Client: The target is a bacterial CBS domain-containing protein with this sequence: MESLKVQEYMNHYPVTFTENMSVEEAVLRFLKTKQIGGPVIDENYKLLGFISEGDVLAIMLESLYFNEHVAMIKDIMRKDVLSVKPYASIIELGQSMRENKPKVYPVIDDDDNLLGTISRNEVLQACYQHGRARLSIEKEHAAV

The starting design is an 84-residue minibinder: SRAEFERRLADLAAEFRKENKKLNKKVAKNFALLYETGSGKKKAEYEKEISKLLDQIVALQEKMQAKEQKEKEKQAAEEAAEAQ

Folding the sequences together gives this model.
Amino acid sequence: MESLKVQEYMNHYPVTFTENMSVEEAVLRFLKTKQIGGPVIDENYKLLGFISEGDVLAIMLESLYFNEHVAMIKDIMRKDVLSVKPYASIIELGQSMRENKPKVYPVIDDDDNLLGTISRNEVLQACYQHGRARLSIEKEHAAV
Amino acid sequence: SRAEFERRLADLAAEFRKENKKLNKKVAKNFALLYETGSGKKKAEYEKEISKLLDQIVALQEKMQAKEQKEKEKQAAEEAAEAQ
């Protein structure tokens, strides 16, 4: 079976965040893009961290309950970020995406430049498309 | 070729980063103005502009995804033809 690579199926156009962005702006970006997580980057598109809808939701709920918390992304972002390489195997990544693992991973090159993101949905889509392509080829050979 | 397909994907990503950076600078400017403004009417204008700019970022993402999908369909068709 031919290797499926992350770079071929990843989202090249993720929602992104910056360290000094307010939580309010991050909320608006999640609501508008409907993406569930995204990388925090510097001005050179280098990965600094990661933030999810869940992280932002937790801060919003604290703000409502405890009546004020001004937060920037740098204050709540995950700095210890599990990431993947563009040349990584989709199949191996899918096998590692068990419960309690990230639903979305940043994809970085060897210099920590952000290339995109890969989600559980995109891994599933890649596997589904690959299975359909194999079935079509097998039907062609059988019909001959 | 596979190499040319990967190059075209990289070009789309670079186009996105360039345009996305321009839009994000405008969003940041409007947020700064919003936070400095005490007037309700001016504040609402900045909020409306921020919403418009974020919608443009979403539209850009959707546009780039559609272009990418077309490239993937072309590559799949080429690979199917070569398998025959």
């Amino acid at each position: 079976m031919e290797s499926l690579k992350v770079q071929e199926y990843m989202n090249h156009y993720p929602v992104t965040f910056t360290e000094n962005m307010s939580v309010e702006e991050a909320v608006l970006r999640f609501l508008k893009t409907k993406q569930i997580g995204g990388p925090v980057i510097d001005e050179n598109y280098k990965l600094l961290g990661f933030i999810s809808e869940g992280d932002v939701l937790a801060i919003m709920l604290e703000s409502l309950y405890f009546n004020e918390h001004v937060a920037m992304i740098k204050d709540i972002m995950r700095k210890d970020v599990l990431s993947v390489k563009p040349y990584a195997s989709i199949i191996e990544l899918g096998q590692s995406m068990r419960e309690n693992k990230p639903k979305v991973y940043p994809v970085i090159d060897d210099d920590d430049n952000l290339l995109g993101t890969i989600s559980r949905n995109e891994v599933l889509q890649a596997c589904y498309q690959h299975g359909r392509a194999r079935l079509s080829i097998e039907k062609e050979h059988a019909a001959v | 070729s596979r190499a040319e397909f990967e190059r075209r994907l990289a070009d789309l990503a670079a186009e996105f980063r360039k345009e996305n950076k321009k839009l994000n600078k405008k969003v940041a400017k409007n947020f700064a103005l919003l936070y400095e403004t005490g007037s309700g009417k001016k504040k609402a204008e900045y909020e409306k502009e921020i919403s418009k700019l974020l919608d443009q970022i979403v539209a850009l993402q959707e546009k780039m995804q559609a272009k990418e999908q077309k490239e993937k369909e072309k590559q799949a068709a080429e690979e199917a033809a070569e398998a025959q």

Where do they meet?

Consultant: Every structure and binding effect we discuss is computed, and none is measured. The binder lays two helices across target helices and loops. On its first helix, Phe16 rests against target Tyr13, Arg17 reaches target Tyr45 and Leu114, and Phe31 and Tyr35 lie by the target's acidic Glu24 and Glu25. Its second helix covers target Leu28, Arg29, Lys32 and Thr33, then gathers several side chains around target Tyr13.

Client: Each step changes the baseline, meaning the best binder so far. What happens with p.Phe16Met and p.Asn20Thr?

Consultant: Predicted affinity is about level, so the start remains the baseline. Methionine lies against target Tyr13 as phenylalanine does, suggesting that a flexible hydrophobic chain can stand in for the ring. Binder Asn20 only grazes target Thr16, so little is given up when threonine makes no lasting contact.

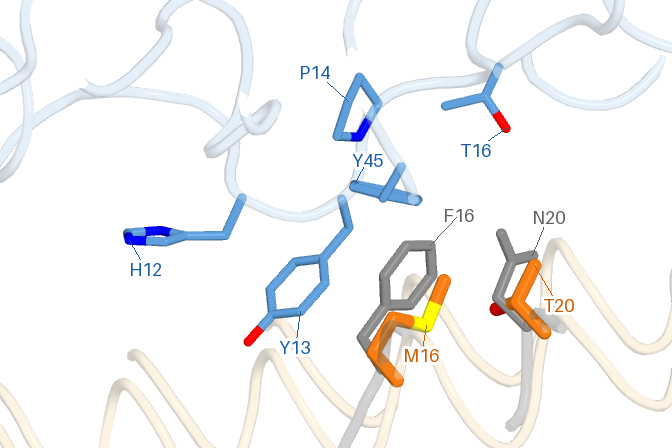
Changes p.Phe16Met and p.Asn20Thr near target Tyr13 and Thr16, with old side chains gray, new ones orange and target residues blue. In every panel, a dashed line is a polar contact in that particular model; the discussion ignores those that don't recur across predictions.

Client: What about p.Phe31Leu?

Consultant: It underperforms in silico and is dropped. Leucine still meets target Glu25, and binder Gln65 even adds a hydrogen bond to target Asn11, so the contacts don't explain the decline. Perhaps a short, branched side chain covers this surface less well.

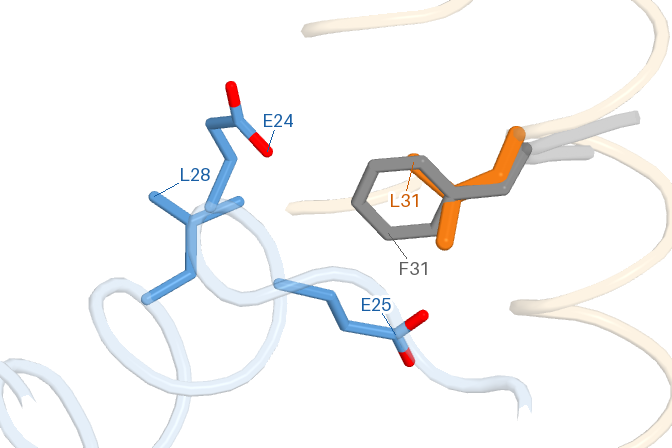
Change p.Phe31Leu beside target Glu24, Glu25 and Leu28.

Client: And p.Gln61Met, on the second helix?

Consultant: Predicted affinity rises, and Met61 joins the baseline. Glutamine touches target Tyr13 and hydrogen-bonds to its backbone, whereas methionine settles against target Val15 and Thr33. Binder Tyr35 also gains packing against target Ser22. Valine and threonine both offer methyl groups, so nonpolar contact here seems worth more than the hydrogen bond.

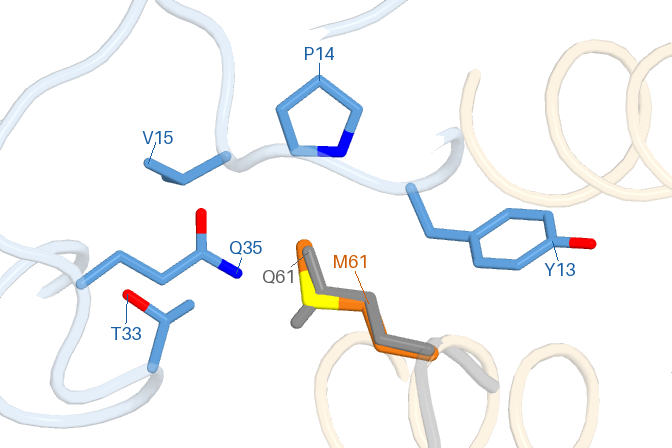
Change p.Gln61Met among target Tyr13, Val15 and Thr33.

Client: How do p.Leu54Trp and p.Met64Gly fare together?

Consultant: Predicted affinity falls sharply, and neither is kept. Binder Leu54 fits against target Leu28, Arg29 and Lys32, but tryptophan misses Leu28. Glycine trades methionine's packing against target Tyr13 for a backbone hydrogen bond, and the binder's first helix loses hydrogen bonds to target Leu114 and Glu24. The bulky ring may shift the binder, or glycine may loosen its helix; this pair can't separate the two.

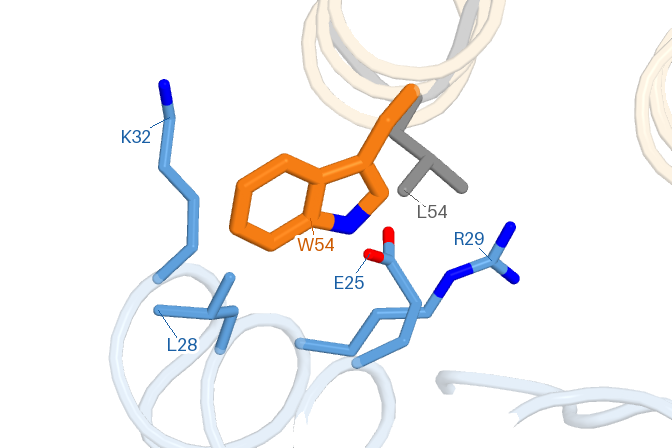
Change p.Leu54Trp near target Leu28, Arg29 and Lys32, with the old binder overlaid on the new pose.

Client: What comes of p.Phe31Pro with p.Asp55Gly?

Consultant: The pair underperforms badly in silico and is set aside. No reliable pose emerges, so the new contacts are unknown. In the baseline, binder Phe31 covers target Glu24, Glu25 and Leu28, while binder Asp55 forms a salt bridge with target Lys32. Both side chains are gone, and proline and glycine each tend to destabilize helices, so either change could be responsible.

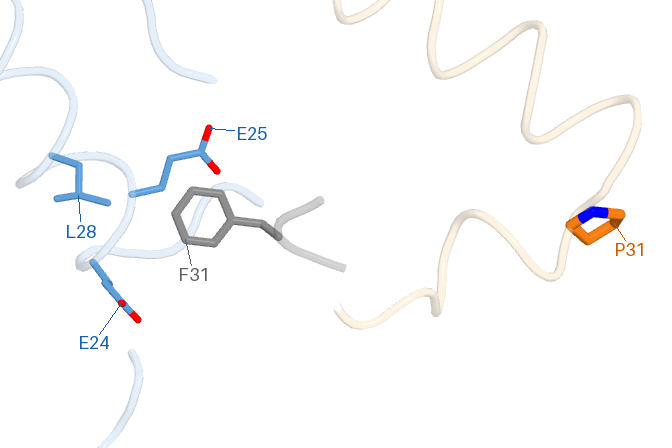
Change p.Phe31Pro by target Glu24, Glu25 and Leu28, with the variant overlaid on the baseline pose.

Client: Next is p.Met64Asp with p.Ala66Lys.

Consultant: Predicted affinity falls steeply, leaving the baseline as it is. The variant can't be placed with confidence. Binder Met64 normally leans on target Tyr13, while Ala66 has no stable partner on the target. A short, charged aspartate is plausibly a poor match for that ring, though the lysine may contribute.

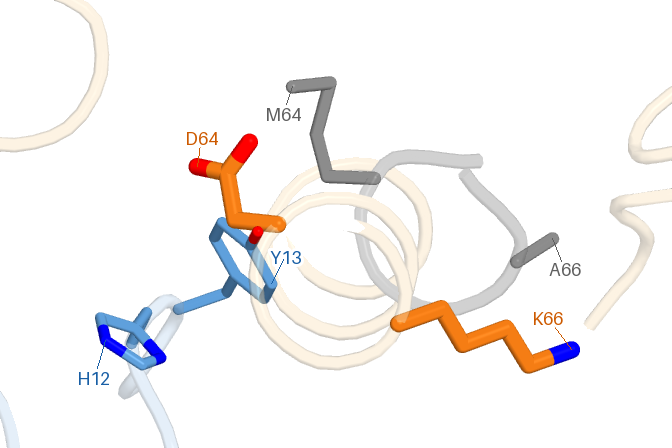
Changes p.Met64Asp and p.Ala66Lys overlaid on the baseline pose, with target His12 and Tyr13.

Client: On the first helix, what do p.Lys21Ser and p.Val27Glu do?

Consultant: They underperform by a wide margin in silico and are discarded. Binder Lys21 only brushes target Glu43, and binder Val27 only brushes target Glu25 and Arg29. The variant has no dependable pose to compare. Both changes make the binder more negative near acidic target residues, so repulsion is one possibility.

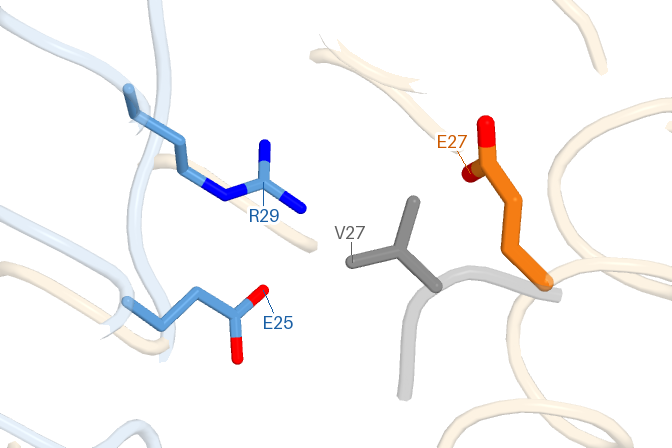
Change p.Val27Glu near target Glu25 and Arg29, with the variant placed on the baseline pose.

Client: How about p.Leu12Met plus p.Met61Leu?

Consultant: There is a large fall in predicted affinity, so the baseline stands. Binder position 12 skims target Tyr13 either way. Leucine at 61 meets target Tyr13 and Thr33 instead of Val15 and Thr33. Elsewhere, hydrogen bonds to target Leu114 and Lys32 vanish while others appear. Branched leucine may fit less well than pliable methionine, but its effect isn't isolated.

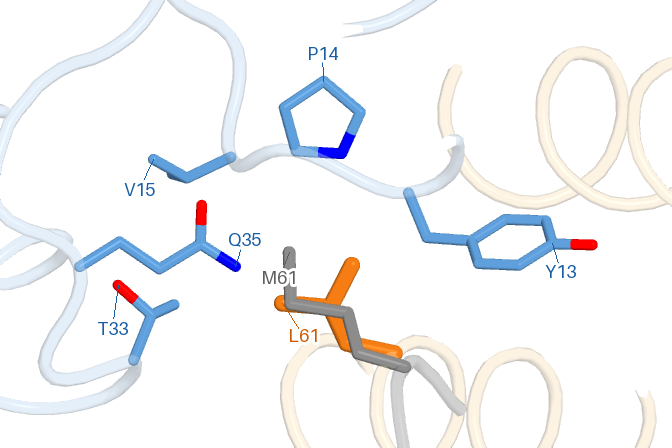
Change p.Met61Leu among target Tyr13, Val15 and Thr33.

Client: And p.Phe16Tyr with p.Arg17Gln?

Consultant: Predicted affinity hardly moves, and neither carries forward. Tyrosine keeps the contact with target Tyr13, and also touches target Pro14 and hydrogen-bonds to its backbone. Glutamine reproduces arginine's packing against target Tyr45 and its hydrogen bond to the target's Leu114 backbone. That suggests binder position 17 can do without a positive charge, at least in this pairing.

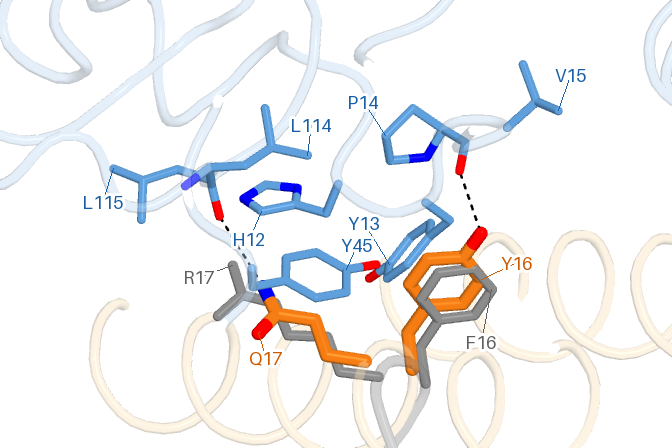
Changes p.Phe16Tyr and p.Arg17Gln with target Tyr13, Pro14, Tyr45 and Leu114.

Client: What if p.Phe16Tyr comes with p.Tyr35Asn instead?

Consultant: That roughly ties in silico, so the baseline stays. Binder Tyr16 again bonds to the backbone of target Pro14. The shorter Asn35 gives up tyrosine's hydrogen bonds to target Ser22 and Glu24, and binder Arg17 loses its bond to target Leu114. Either those bonds matter little or the gains offset them.

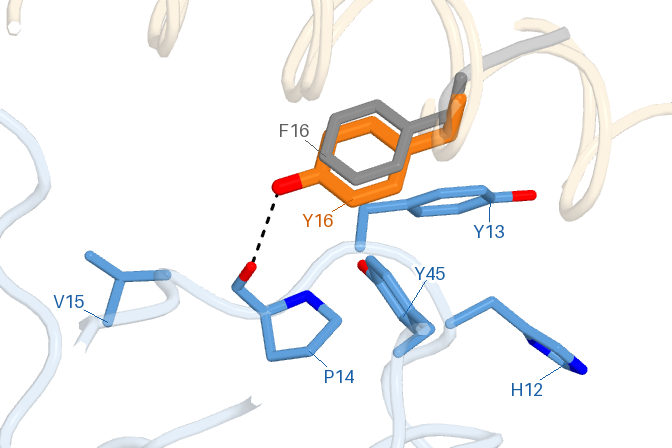
Change p.Phe16Tyr beside target Tyr13 and Pro14.

Client: What does p.Asp55Ile do alone?

Consultant: Predicted affinity falls a long way, and the binder keeps Asp55. Aspartate lies against target Lys32 and pairs with its positive charge, whereas isoleucine has no charge to offer and scarcely reaches it. Since this is a single change, it is good evidence that the salt bridge matters in the model.

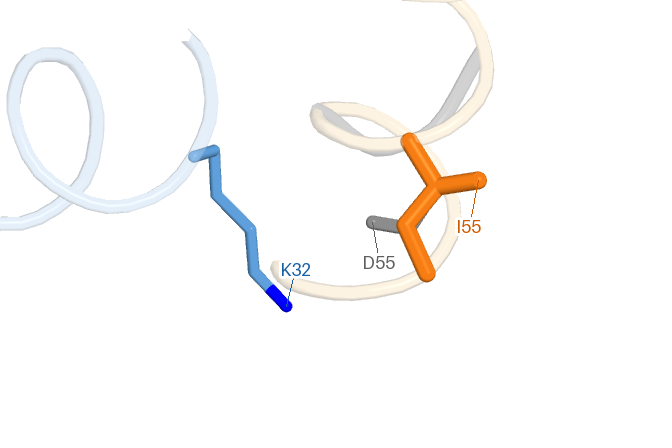
Change p.Asp55Ile opposite target Lys32.

Client: Then p.Arg17Met together with p.Val27Tyr?

Consultant: This variant strongly underperforms in silico and isn't retained. Methionine preserves arginine's contact with target Tyr45, but its side chain can't donate a hydrogen bond to the target's Leu114 backbone. Tyrosine presses more fully than valine on target Glu25 and Arg29, yet binder Tyr35 lets go of target Ser22, and binder Ser51 loses its bond to target Lys32. The extra bulk may disturb its neighbors, though either change could carry the cost.

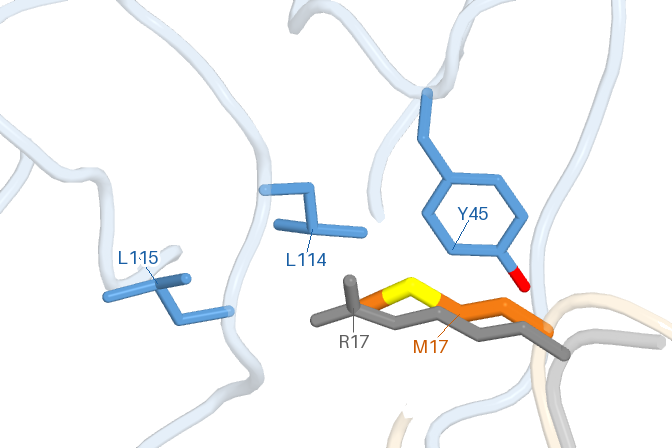
Change p.Arg17Met near target Tyr45, Leu114 and Leu115.

Client: How does p.Gln65Val compare?

Consultant: Predicted affinity falls markedly, so Gln65 stays in the binder. Both residues touch target Tyr13, but with valine the binder's second helix loses packing at target Arg29 and Lys32 and a hydrogen bond to target Glu8. Valine branches close to the backbone and suits helices less well, so it may alter how the whole helix sits.

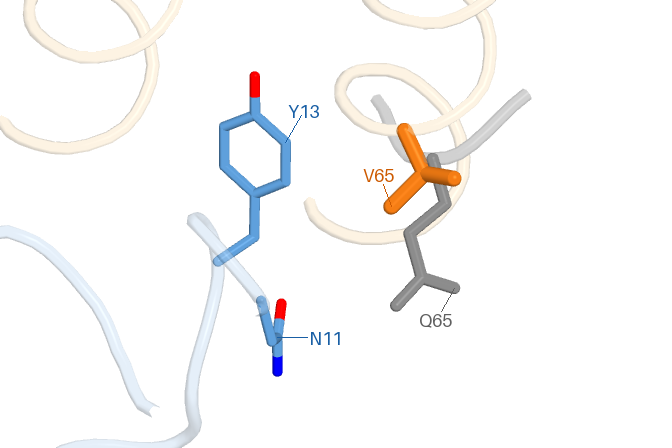
Change p.Gln65Val beside target Asn11 and Tyr13.

Client: What about p.Phe31Met and p.Glu68Asp?

Consultant: Predicted affinity is essentially unchanged, as is the baseline. Methionine holds target Glu25 but not Glu24 or Leu28, and binder Tyr35 loses its contacts with target Ser22 and Glu24. Aspartate keeps glutamate's packing and hydrogen bond with target Tyr13, while dropping the bond to target His12. The lost contacts appear dispensable here.

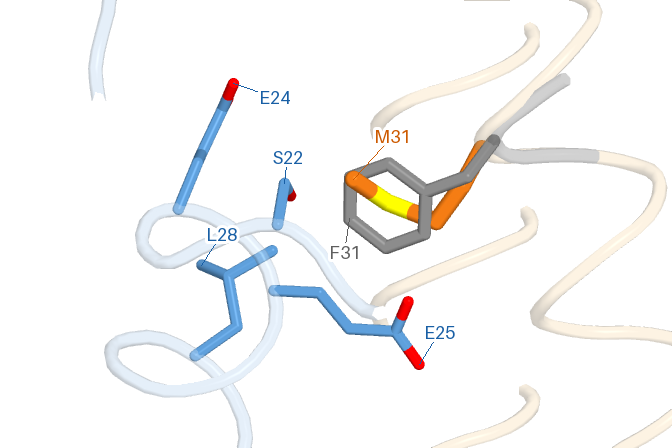
Change p.Phe31Met with target Ser22, Glu24, Glu25 and Leu28.

Client: And p.Leu9Ile with p.Ala13Val?

Consultant: The pair outperforms in silico, and both join Met61 in the baseline. Binder Ala13 only skims target His12 and Tyr13, whereas valine sits against His12. Isoleucine at 9 lightly touches that same histidine, where leucine has no persistent contact. Better coverage of the ring probably helps, although the credit belongs to the pair.

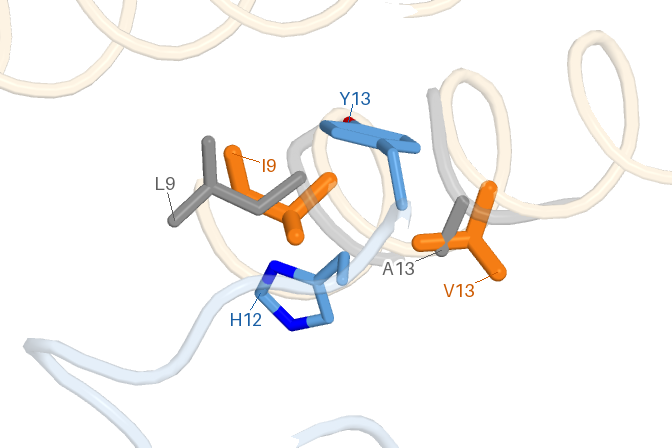
Changes p.Leu9Ile and p.Ala13Val near target His12 and Tyr13.

Client: What follows from p.Phe31Tyr and p.Lys72Leu?

Consultant: They come out about even in silico and aren't adopted. Tyrosine retains phenylalanine's contact with target Glu25 but not Glu24, and binder Tyr35 also loses its bond to that Glu24. Leucine forfeits lysine's hydrogen bond to the backbone of target Glu8, which suggests that this outlying bond isn't essential.

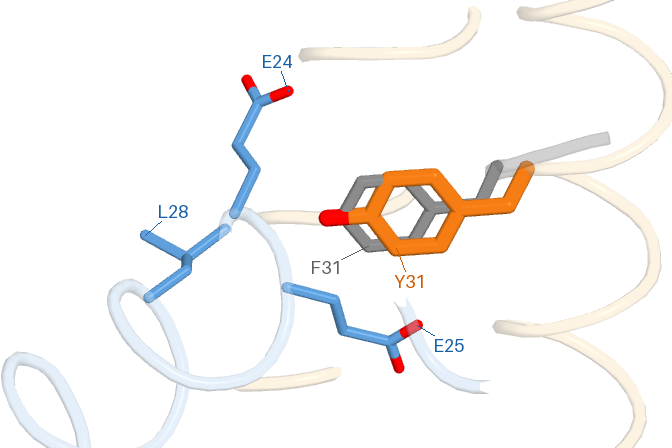
Change p.Phe31Tyr beside target Glu24, Glu25 and Leu28.

Client: How do p.Arg17Tyr and p.Glu68Leu do?

Consultant: Predicted affinity falls heavily, and both are left behind. Tyrosine maintains arginine's contacts with target Tyr45 and Leu114. Leucine still lies against target His12 and Tyr13 but lacks glutamate's hydrogen bonds to them, and binder Val13 and Gln65 lose packing on that loop. The missing polar group at 68 is a reasonable suspect, without clearing the tyrosine.

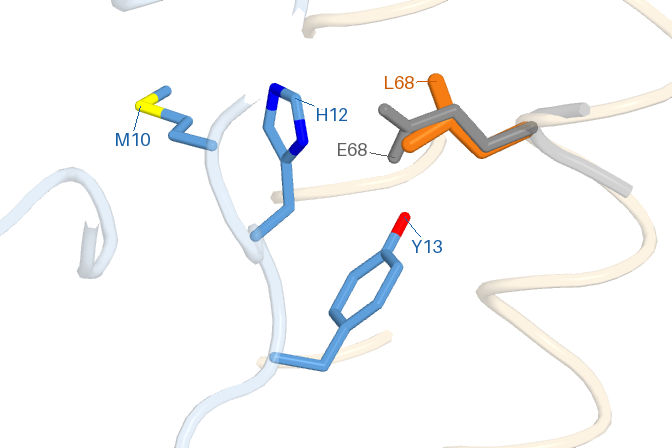
Change p.Glu68Leu near target Met10, His12 and Tyr13.

Client: And the step with p.Arg17Val and p.Val58Ile?

Consultant: It underperforms severely in silico, so the baseline holds. The pose is too uncertain for reading contacts. Valine probably can't replace arginine's reach to target Tyr45 and Leu114, while isoleucine might crowd the spot where binder Val58 meets target Lys32 and Thr33.

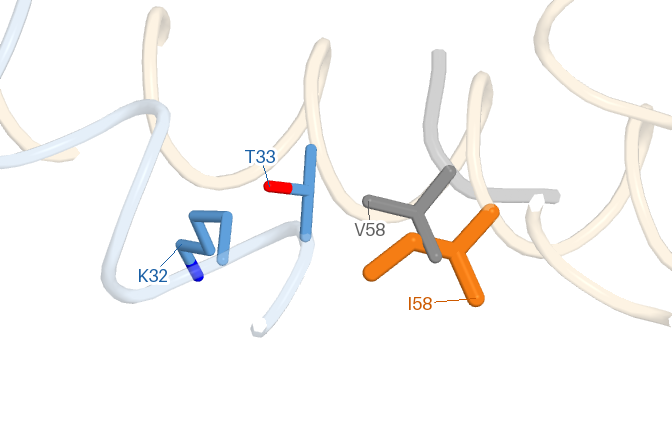
Change p.Val58Ile by target Lys32 and Thr33, with the variant superimposed on the baseline pose.

Client: What happens with p.Glu47Arg and p.Met64Tyr?

Consultant: Predicted affinity rises, and both enter the baseline. Binder Glu47 has no regular target contact, but arginine forms a salt bridge with target Glu24. Tyrosine takes over methionine's packing against target Tyr13, which binder Val13 now also presses on. Complementary charge and contact between aromatic rings could each help, and their shares are unknown.

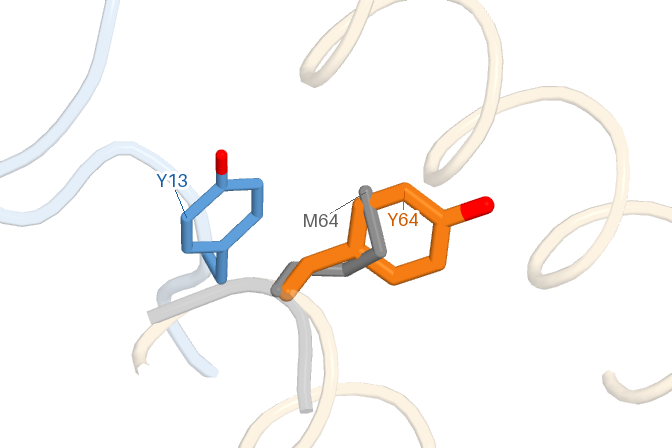
Change p.Met64Tyr beside target Tyr13.

Client: Which design is best overall?

Consultant: The one carrying p.Leu9Ile, p.Ala13Val, p.Glu47Arg, p.Gln61Met and p.Met64Tyr. It far outperforms the start in silico, and its interface is confidently predicted. Its sequence is: SRAEFERRIADLVAEFRKENKKLNKKVAKNFALLYETGSGKKKAEYRKEISKLLDQIVALMEKYQAKEQKEKEKQAAEEAAEAQ

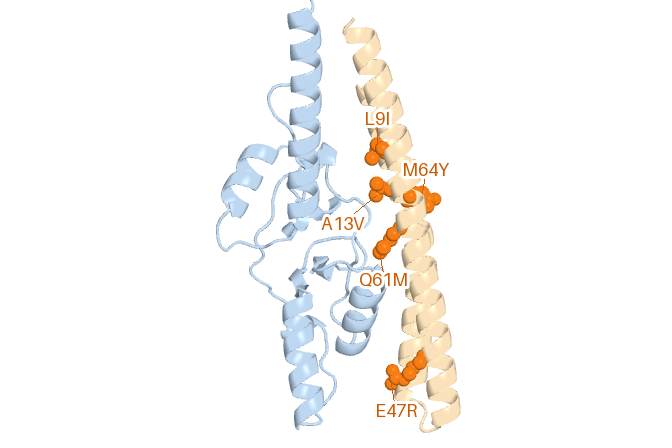
The whole final complex, with the target pale blue, the binder pale orange and side chains that differ from the start as orange spheres.

Client: So what does this target want from a binder?

Consultant: The predictions favor enclosing target His12 and Tyr13. On the binder, that means valine at 13 together with isoleucine at 9, an aromatic residue or methionine at 16, tyrosine or methionine at 64, glutamine at 65, and an acidic hydrogen-bonding residue at 68. Nearby, methionine is preferred at binder position 61, against target Thr33.

They also favor matched charges: binder Asp55 opposite target Lys32 and, on paired evidence only, binder Arg47 opposite target Glu24. Binder Leu54 and Val58 supply nonpolar packing beside that lysine. Binder position 17 does best with a long polar side chain, arginine or glutamine, reaching target Tyr45 and Leu114. Position 31 accepts phenylalanine and, in pairs, tyrosine or methionine, while binder Tyr35 and Lys72 look more negotiable.

The clearest things to avoid for predicted affinity are isoleucine at binder position 55, valine at 65 and, less severely, leucine at 31. Paired changes also caution against proline or glycine within the helices, extra bulk at 27 or 54, leucine at 61 or 68, and new negative charge facing the target's acidic patch or its Tyr13 ring.